# Nanobody variants against a Pseudoalteromonas Lcl C-terminal domain-containing protein

The target was an Lcl C-terminal domain-containing protein from Pseudoalteromonas.

Target sequence: MKLIKLFSMLSLFISQISMAQTCYDADLVATTPSSRFVQSDNGTVEDQLTGLMWMRCSIGQTYNSTTKACDNEAQQVTWQQALKTAKSTTFADFSDWHLPDYKQLASIVERQCVDPAVNAVLFPNTLAENYWSSTSSIDKADHAWAYAFYSGKNNLKNKNADVYLRLVRFAK

Starting nanobody, numbered sequentially along the chain: QLQLVESGGGLVQAGGSMRLSCAASGSIIDRIIGWHRQAPGKQRELVAAILDDIAVYDDSVKGRFTISRDNTKNTVYLQMNSLKVEDTAVYYCARLDPYGTYYDYWGQGTQVTVSS

Predicted starting complex, target first:
């Protein structure tokens, strides 16, 4: 194989791989180890310790049970649209999905990792971007809380911003 | 301010059994308590965790280890049966925060050594 073609293909793969997650396993303990969760082929994952069931994919993506990946592009919506989407969503034979509140969303932040700050086995193809919570700001009425999955830190966003979302339900 | 103290570690032959205890200085009711282990050169990993009567286990220990608790003694136990050399590690007790986000307290650890 020609060295130039290998270098070009390797650079493209390195670029794709370097967009991949960074984890600090020598310094930090995983907070969302896979053994805490029950994964399902229907595109859900159940957190056995919080009693929450999550969609594995961001809204706009489609779970592929063969590849265990989330295909297609995730959607970004305003805060009000995120609440409406949750209310109208039927998925995996459930219709009680909701936009996670700030504390629920924090529970799936993987503190060992950044870019994205999530267990990527459980939540494949999560964007290293902000995700909406349902928690409105008390101090700024036109803002709501999000989590920045590039860092795992909370962030205030204007409710009119276009932000990603992942839905959750109570497993019982 | 909460203290978690592990005990019960030591040397055991492969195929043997050992019970670890994690004594808490305060109530463990409605709290998630977990056992983690760290083998030399490896990440610290979850072994088992318990909330009330719900227990979760790493796949490598399912069927061999049992986590349990005694709320009157504020103590969590890890019964380890059919021990393998691969189970050799420092075992840590930890408490997860109420929202399942991070571990807010760790014990000092207890060494478990499984000899062939």
């Amino acid at each position: 194989m020609k060295l130039i073609k290998l270098f070009s293909m390797l650079s493209l793969f390195i670029s794709q791989i370097s967009m991949a997650q960074t984890c600090y396993d020598a310094d930090l303990v995983a907070t969302t180890p896979s053994s805490r969760f029950v994964q399902s082929d229907n595109g859900t994952v159940e957190d056995q310790l919080t009693g929450l069931m999550w969609m594995r994919c961001s809204i706009g993506q489609t779970y592929n049970s063969t590849t265990k990946a989330c295909d297609n592009e995730a959607q970004q919506v305003t805060w009000q649209q995120a609440l409406k989407t949750a209310k109208s969503t039927t998925f995996a034979d459930f219709s009680d999905w909701h936009l996670p509140d700030y504390k629920q969303l924090a529970s799936i932040v993987e503190r060992q990792c950044v870019d994205p700050a999530v267990n990527a086995v459980l939540f494949p193809n999560t964007l290293a971007e902000n995700y909406w919570s349902s928690t409105s700001s008390i101090d700024k009425a036109d803002h709501a809380w999000a989590y920045a999955f590039y860092s795992g830190k909370n962030n205030l966003k204007n409710k009119n911003a276009d932000v990603y979302l992942r839905l959750v339900r109570f497993a019982k | 301010q909460l203290q978690l103290v592990e005990s019960g570690g030591g040397l055991v032959q492969a195929g043997g059994s050992m019970r670890l205890s994690c004594a808490a200085s305060g109530s463990i009711i409605d709290r998630i308590i977990g056992w983690h282990r760290q083998a030399p050169g490896k990440q610290r990993e979850l072994v088992a965790a318990i909330l009330d009567d719900i227990a979760v286990y790493d796949d490598s220990v399912k069927g061999r280890f049992t986590i349990s608790r005694d709320n009157t003694k504020n103590t969590v136990y890890l019964q380890m049966n059919s021990l393998k050399v691969e189970d050799t590690a420092v075992y840590y007790c930890a408490r997860l925060d109420p929202y399942g986000t991070y571990y807010d307290y760790w014990g000092q650890g207890t060494q478990v050594t499984v000899s062939s």

All structures and binding outcomes described here were computed rather than measured.

## Trial 1: Y99W

Y99W, in CDR3, was predicted to improve binding over the starting design. With tyrosine the nanobody had no reliable placement on the target, whereas Trp99 lay against the target's helical Lys103. The larger ring probably offered more surface to the lysine's hydrocarbon stem. This variant became the template, the best design so far and the basis for further changes.

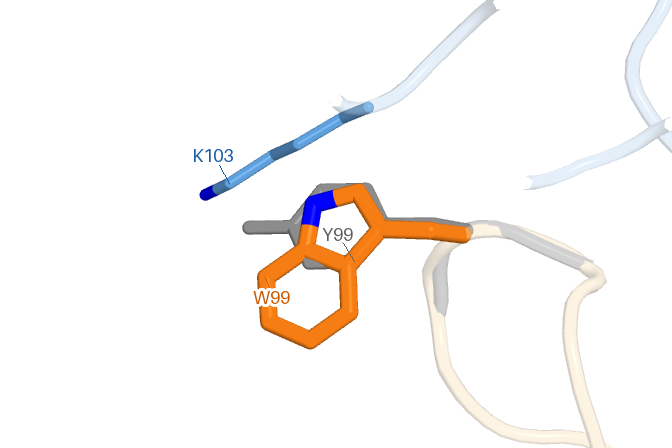
Y99W beside target Lys103, with the old side chain in gray, the new one in orange and the target in blue. Dashes in these pictures mark polar contacts in a single prediction; the text goes by what most predictions agree on, which may be fewer bonds.

## Trial 2: A49T and T101S

Combining A49T in CDR2 with T101S in CDR3 put the design far behind in the prediction. In the template, binder Ala49 rested on target Leu49 and binder Thr101 on target Ala106; the variant could not be placed with confidence. Crowding at the first site or the loss of a methyl group at the second could have been responsible.

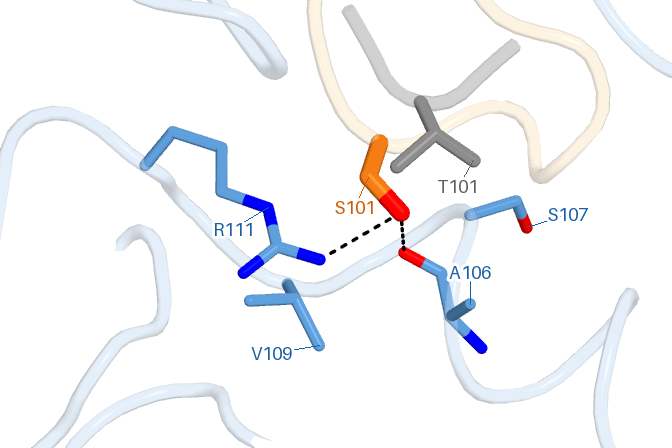
T101S with target Ala106, Ser107, Val109 and Arg111.

## Trial 3: L51V and V56Y

The CDR2 pair L51V and V56Y ranked far lower than the template. Binder Leu51 had only grazed target Leu49, while binder Val56 sat against the target's loop residues Gln48 and Leu49. No dependable pose remained afterwards. Tyrosine may have been too bulky for the valine's place, although the trial did not separate the changes.

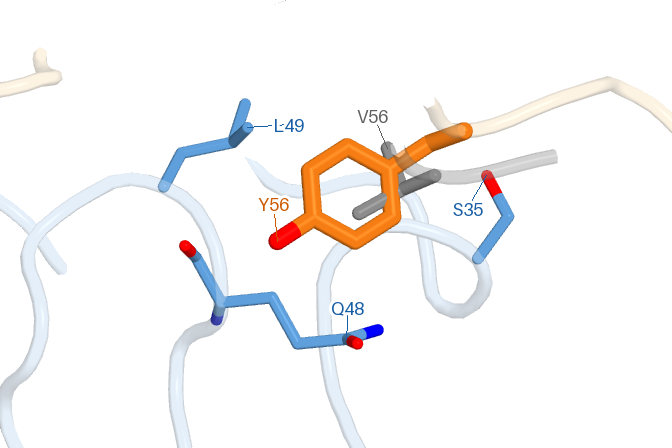
V56Y with target Ser35, Gln48 and Leu49.

## Trial 4: R31D and I54T

With R31D in CDR1 and I54T in CDR2, the nanobody was predicted to bind much more tightly, and both changes were kept. The contacts did not explain the gain. Binder position 31 had no stable contact before or after, and position 54 merely brushed target Gln48 either way. Binder Gln43 even lost a hydrogen bond to target Asp25, and binder Tyr103 came away from target Thr31. Altered charge or loop conformation may have contributed.

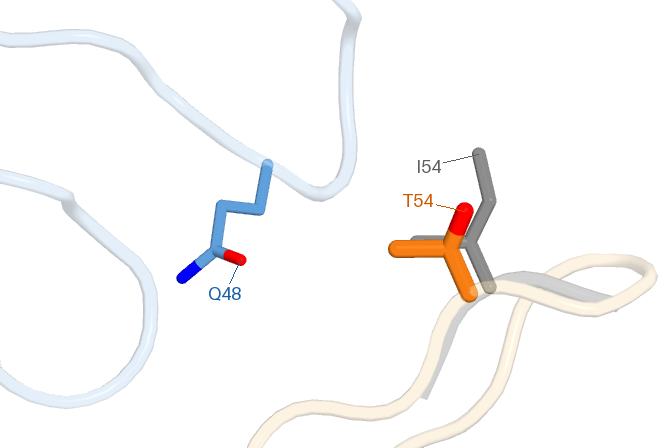
I54T beside target Gln48.

## Trial 5: Y103N

On its own, the CDR3 change Y103N was predicted to impair binding. The template's Tyr103 now leaned on target Val29, but asparagine found no lasting partner and the pose shifted. Binder Pro98 and Trp99 moved onto target Thr50, with Trp99 also reaching target Leu52. Meanwhile binder Ala49 left target Leu49, binder Thr101 left target Ala106, and the backbone of binder Gly100 lost its hydrogen bond to target Arg36. The aromatic ring apparently helped hold CDR3 in register.

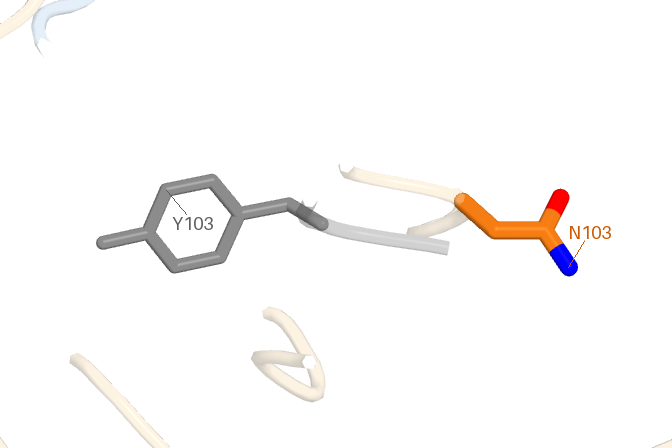
Y103N, with the old binder superimposed on the new pose and no target residue near enough to draw.

## Trial 6: L96Y and G100D

L96Y and G100D, both in CDR3, came out behind in the prediction. Binder Leu96 had lain against target Leu49; Tyr96 instead met target Thr31, hydrogen bonding to its backbone and to target Arg36. The backbone hydrogen bond at binder position 100 switched from target Arg36 to Arg111.

Binder Pro98 and Trp99 gained the same contacts as in trial 5, binder Ala49 and Thr101 again lost theirs, and binder Gln43 lost a hydrogen bond to target Gln112. The new polar contacts seemingly did not repay the disturbed packing.

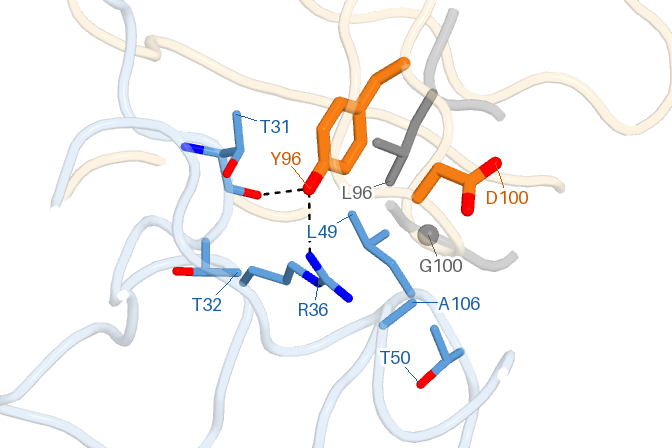
L96Y and G100D with target Thr31, Arg36, Leu49, Thr50 and Ala106.

## Trial 7: Y57N and G100N

The variant carrying Y57N in CDR2 and G100N in CDR3 was predicted to bind far more weakly. Binder position 57 skimmed target Ser35 with either side chain. Binder Asn100, however, lacked glycine's backbone hydrogen bond to target Arg36 and only just reached target Arg111. Binder Trp99 picked up target Thr50, Leu52 and Gln104, while binder Gln43 and Ala49 parted from target Gln112 and Leu49, respectively. Possibly a side chain at position 100 kept the backbone from approaching Arg36.

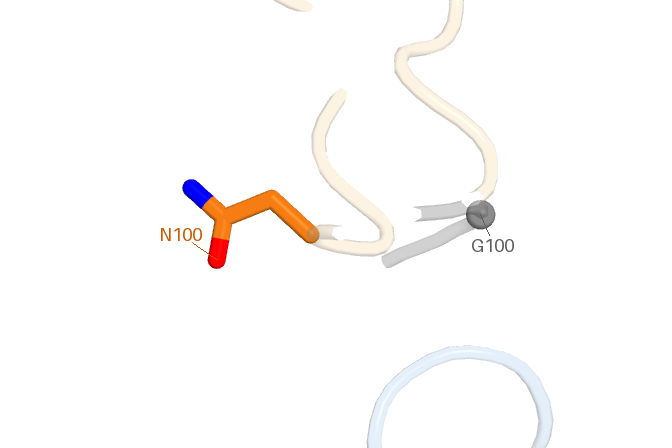
G100N, with the old binder overlaid on the new pose and no target residue within drawing range.

## Trial 8: L51V and Y103F

Pairing L51V in CDR2 with Y103F in CDR3 gave a design that ranked higher and became the template. Binder Val51 sat on target Leu49, as leucine had, while binder Phe103 gave up tyrosine's contact with target Val29 without finding a stable replacement. These contacts left the gain unexplained, and neither change could be credited alone. The result did make V56Y the likelier problem in trial 3.

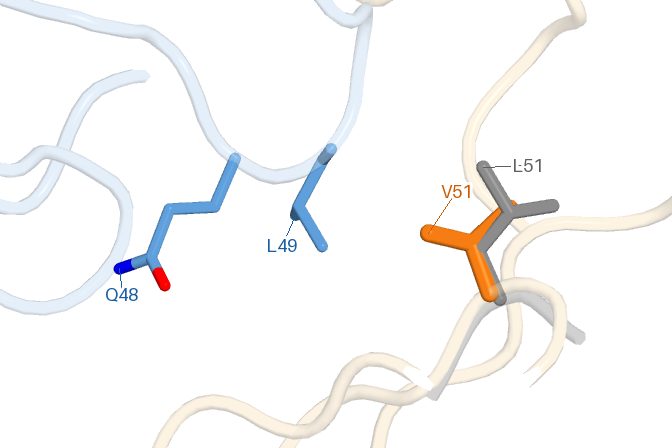
L51V beside target Gln48 and Leu49.

## Trial 9: D58V

The single CDR2 change D58V was predicted to impair binding severely. Binder Asp58 had made only glancing contact with target Ser35, yet with valine the complex had no convincing arrangement. So light a contact hardly accounted for the loss; the aspartate may instead have supported the nanobody's local structure.

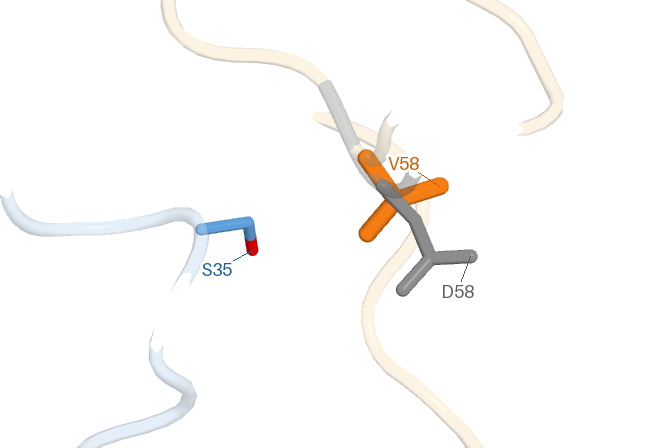
D58V beside target Ser35.

## Trial 10: V56I and W99Y

V56I in CDR2, together with the CDR3 reversion W99Y, was predicted to bind worse. Binder Ile56 kept valine's contacts with target Gln48 and Leu49 and added Arg36. Binder Tyr99 still lay on target Lys103 and also hydrogen bonded to it. Extra contacts thus did not ensure a better prediction. The outcome agreed with the preference for tryptophan in trial 1, though isoleucine may have shared the cost.

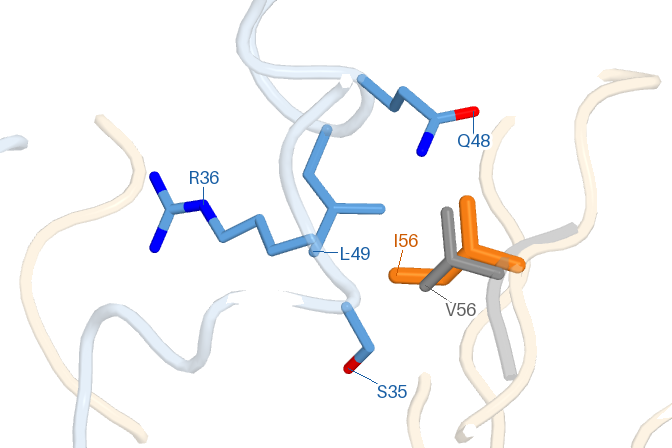
V56I with target Ser35, Arg36, Gln48 and Leu49.

## Trial 11: V51L and L96A

V51L in CDR2 and L96A in CDR3 together ranked much lower. Binder Val51 and Leu96 had both rested against target Leu49, and the variant had no trustworthy pose. Since earlier templates had accommodated Leu51, I suspected mainly the loss of hydrophobic bulk at binder position 96.

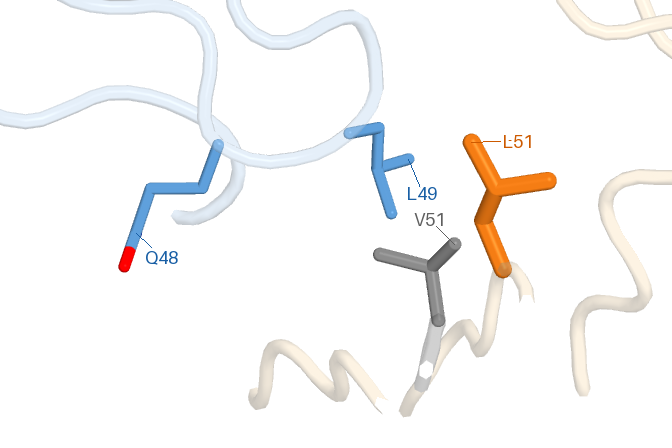
V51L next to target Gln48 and Leu49.

## Trial 12: V51Y and G100F

Introducing aromatic rings through V51Y in CDR2 and G100F in CDR3 left the design far behind in the prediction. The template had set Val51 against target Leu49 and bonded its Gly100 backbone to target Arg36. The variant could not be positioned reliably, plausibly because one or both rings found too little room.

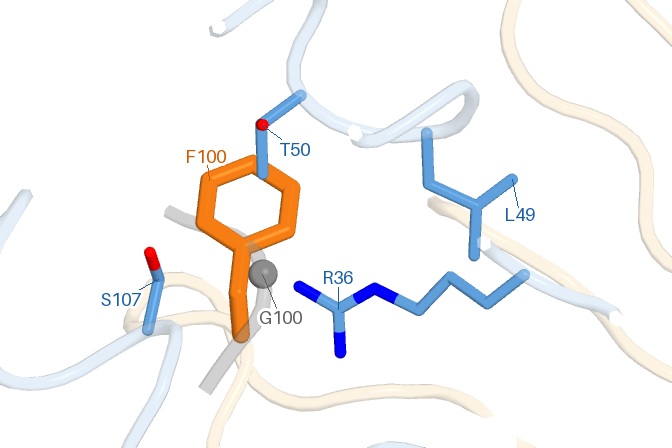
G100F with target Arg36, Leu49, Thr50 and Ser107.

## Trial 13: T101I and F103Y

With T101I and F103Y in CDR3, the nanobody was predicted to bind better, and this became the template. Where binder Thr101 had met only target Ala106, Ile101 spread across the target's helical Lys103, Ala106 and Ser107. The restored binder Tyr103 settled on target Thr31, whereas phenylalanine had lacked a steady partner. A larger nonpolar side chain probably suited that helix face, but either change could have supplied the gain.

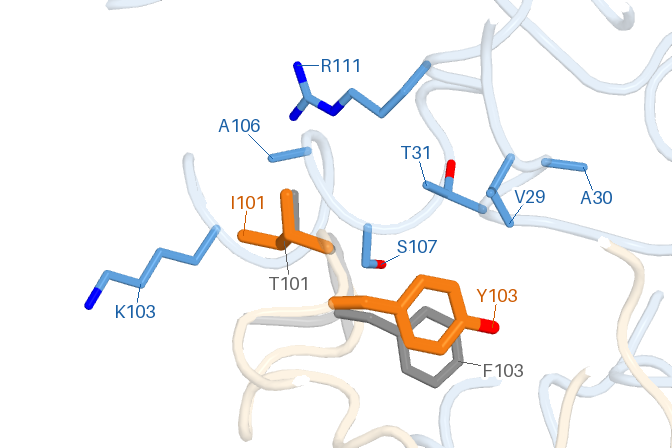
T101I and F103Y with target Val29, Thr31, Lys103, Ala106 and Ser107.

## Trial 14: Y102Q and Y103I

Replacing adjacent CDR3 tyrosines through Y102Q and Y103I was predicted to impair binding greatly. Binder Tyr102 had brushed target Thr31 and binder Tyr103 had rested on it; neither replacement held a contact. Binder Pro98 moved onto target Leu49 and Thr50, and binder Trp99 onto Thr50. Binder Ala49, Gly100 and Ile101 lost their respective links to target Leu49, Arg36 and Lys103. The resemblance to trial 5 again suggested that an aromatic ring steadied the loop.

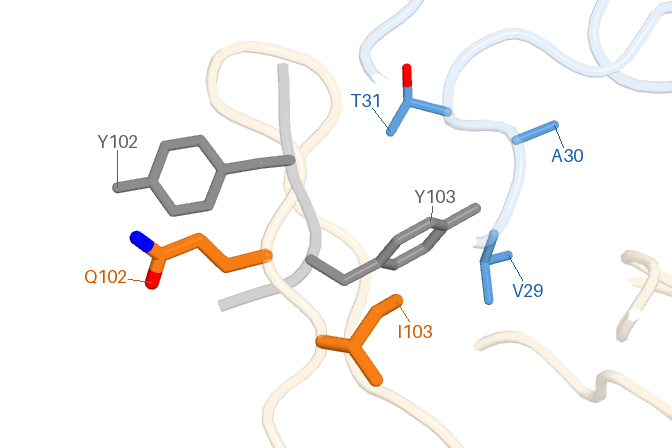
Y102Q and Y103I with target Val29, Ala30 and Thr31.

## Trial 15: V51F and Y103K

Much weaker binding was predicted for V51F in CDR2 combined with Y103K in CDR3. Binder Val51 and Tyr103 had contacted target Leu49 and Thr31, respectively, and no credible pose survived their replacement. Phenylalanine may have crowded the target leucine, while a flexible, charged lysine was probably a poor substitute for a flat ring.

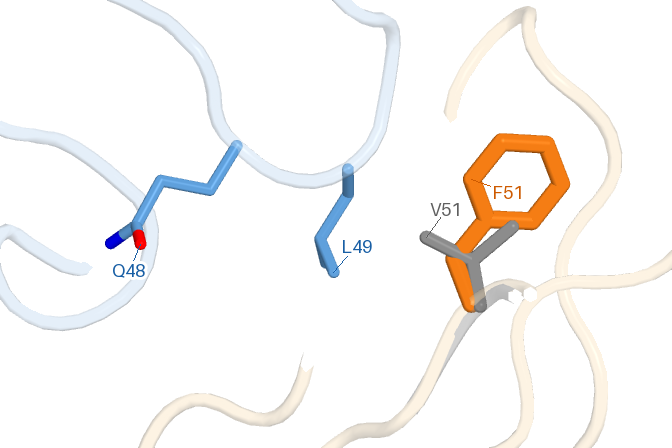
V51F, with the variant superimposed on the earlier design's pose, beside target Gln48 and Leu49.

## Trial 16: L96I and I101R

The CDR3 changes L96I and I101R ranked lower than the template. Binder Leu96 had lightly touched target Arg36 and Leu49, and isoleucine grazed only the latter. Binder Arg101 kept target Ala106 and Ser107 and gained a backbone hydrogen bond to target Arg111, but lost target Lys103. Binder Tyr102 also reached Arg111, while binder Tyr103 met target Val29 and hydrogen bonded to the backbone of target Ala30. Placing a positive charge near the target's lysine and arginine may have outweighed these additions.

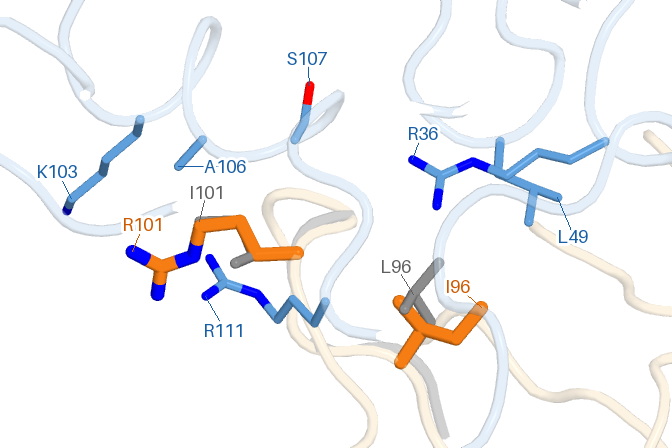
L96I and I101R with target Arg36, Leu49, Lys103, Ala106, Ser107 and Arg111.

## Trial 17: V51I and Y102K

V51I in CDR2 with Y102K in CDR3 came out far behind in the prediction. Binder Ile51 stayed on target Leu49, binder position 102 traded a marginal contact with target Thr31 for one with target Arg111, and binder Tyr103 gained target Val29. These modest differences did not explain so large a drop, although repulsion between the new lysine and Arg111 was a possibility.

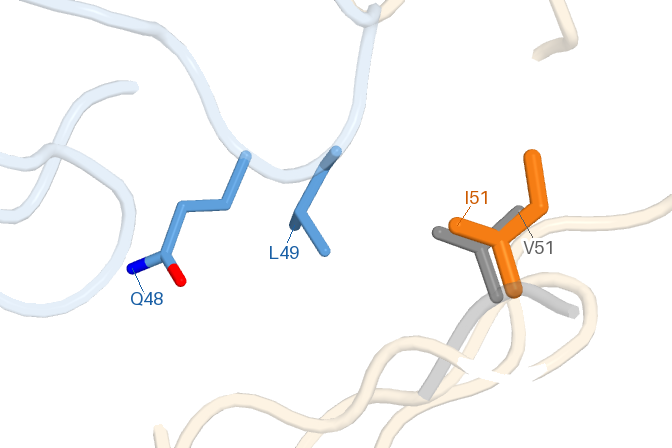
V51I beside target Gln48 and Leu49.

## The combined changes: R31D, L51V, I54T, Y99W and T101I

The template from trial 13 was the best design overall. It ranked far higher than the start and had a confidently predicted interface.

Final sequence: QLQLVESGGGLVQAGGSMRLSCAASGSIIDDIIGWHRQAPGKQRELVAAIVDDTAVYDDSVKGRFTISRDNTKNTVYLQMNSLKVEDTAVYYCARLDPWGIYYDYWGQGTQVTVSS

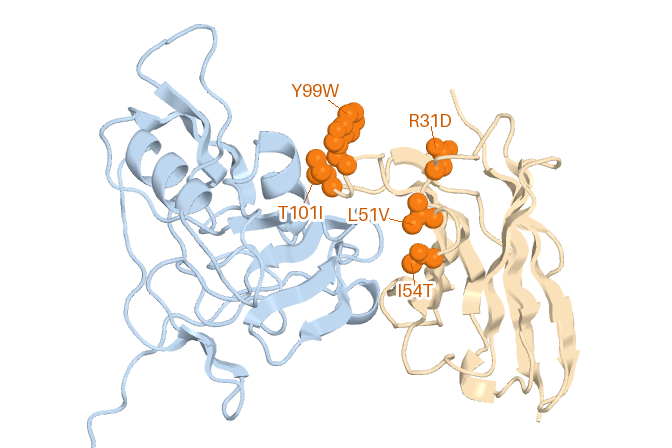
The whole final complex, with the target in pale blue, the binder in pale orange and the side chains that differ from the start as orange spheres.

The predictions favored compact nonpolar side chains around target Leu49, supplied by binder Ile32, Ala49, Val51 and Val56, the last also contacting target Gln48. In CDR3 they favored tryptophan at 99 against target Lys103, glycine at 100 with its backbone bonded to target Arg36, and isoleucine at 101 along the target helix. An aromatic ring was preferred at binder position 103, where tyrosine lay on target Thr31. The framework completed the interface, with binder Gln43 on target Asp25, binder Arg44 and Trp106 on target Val29, and binder Leu46 on target Pro33.

Single changes supported Trp99 over tyrosine, Tyr103 over asparagine and Asp58 over valine in the binder; the other preferences rested on paired changes and were less certain. With that caution, the predictions argued against aromatic bulk at binder positions 51 and 56, replacing Leu96, adding a side chain at 100, and positive charge at 101 or 102. They favored preserving the fit around target Leu49 and Arg36 over collecting new contacts elsewhere.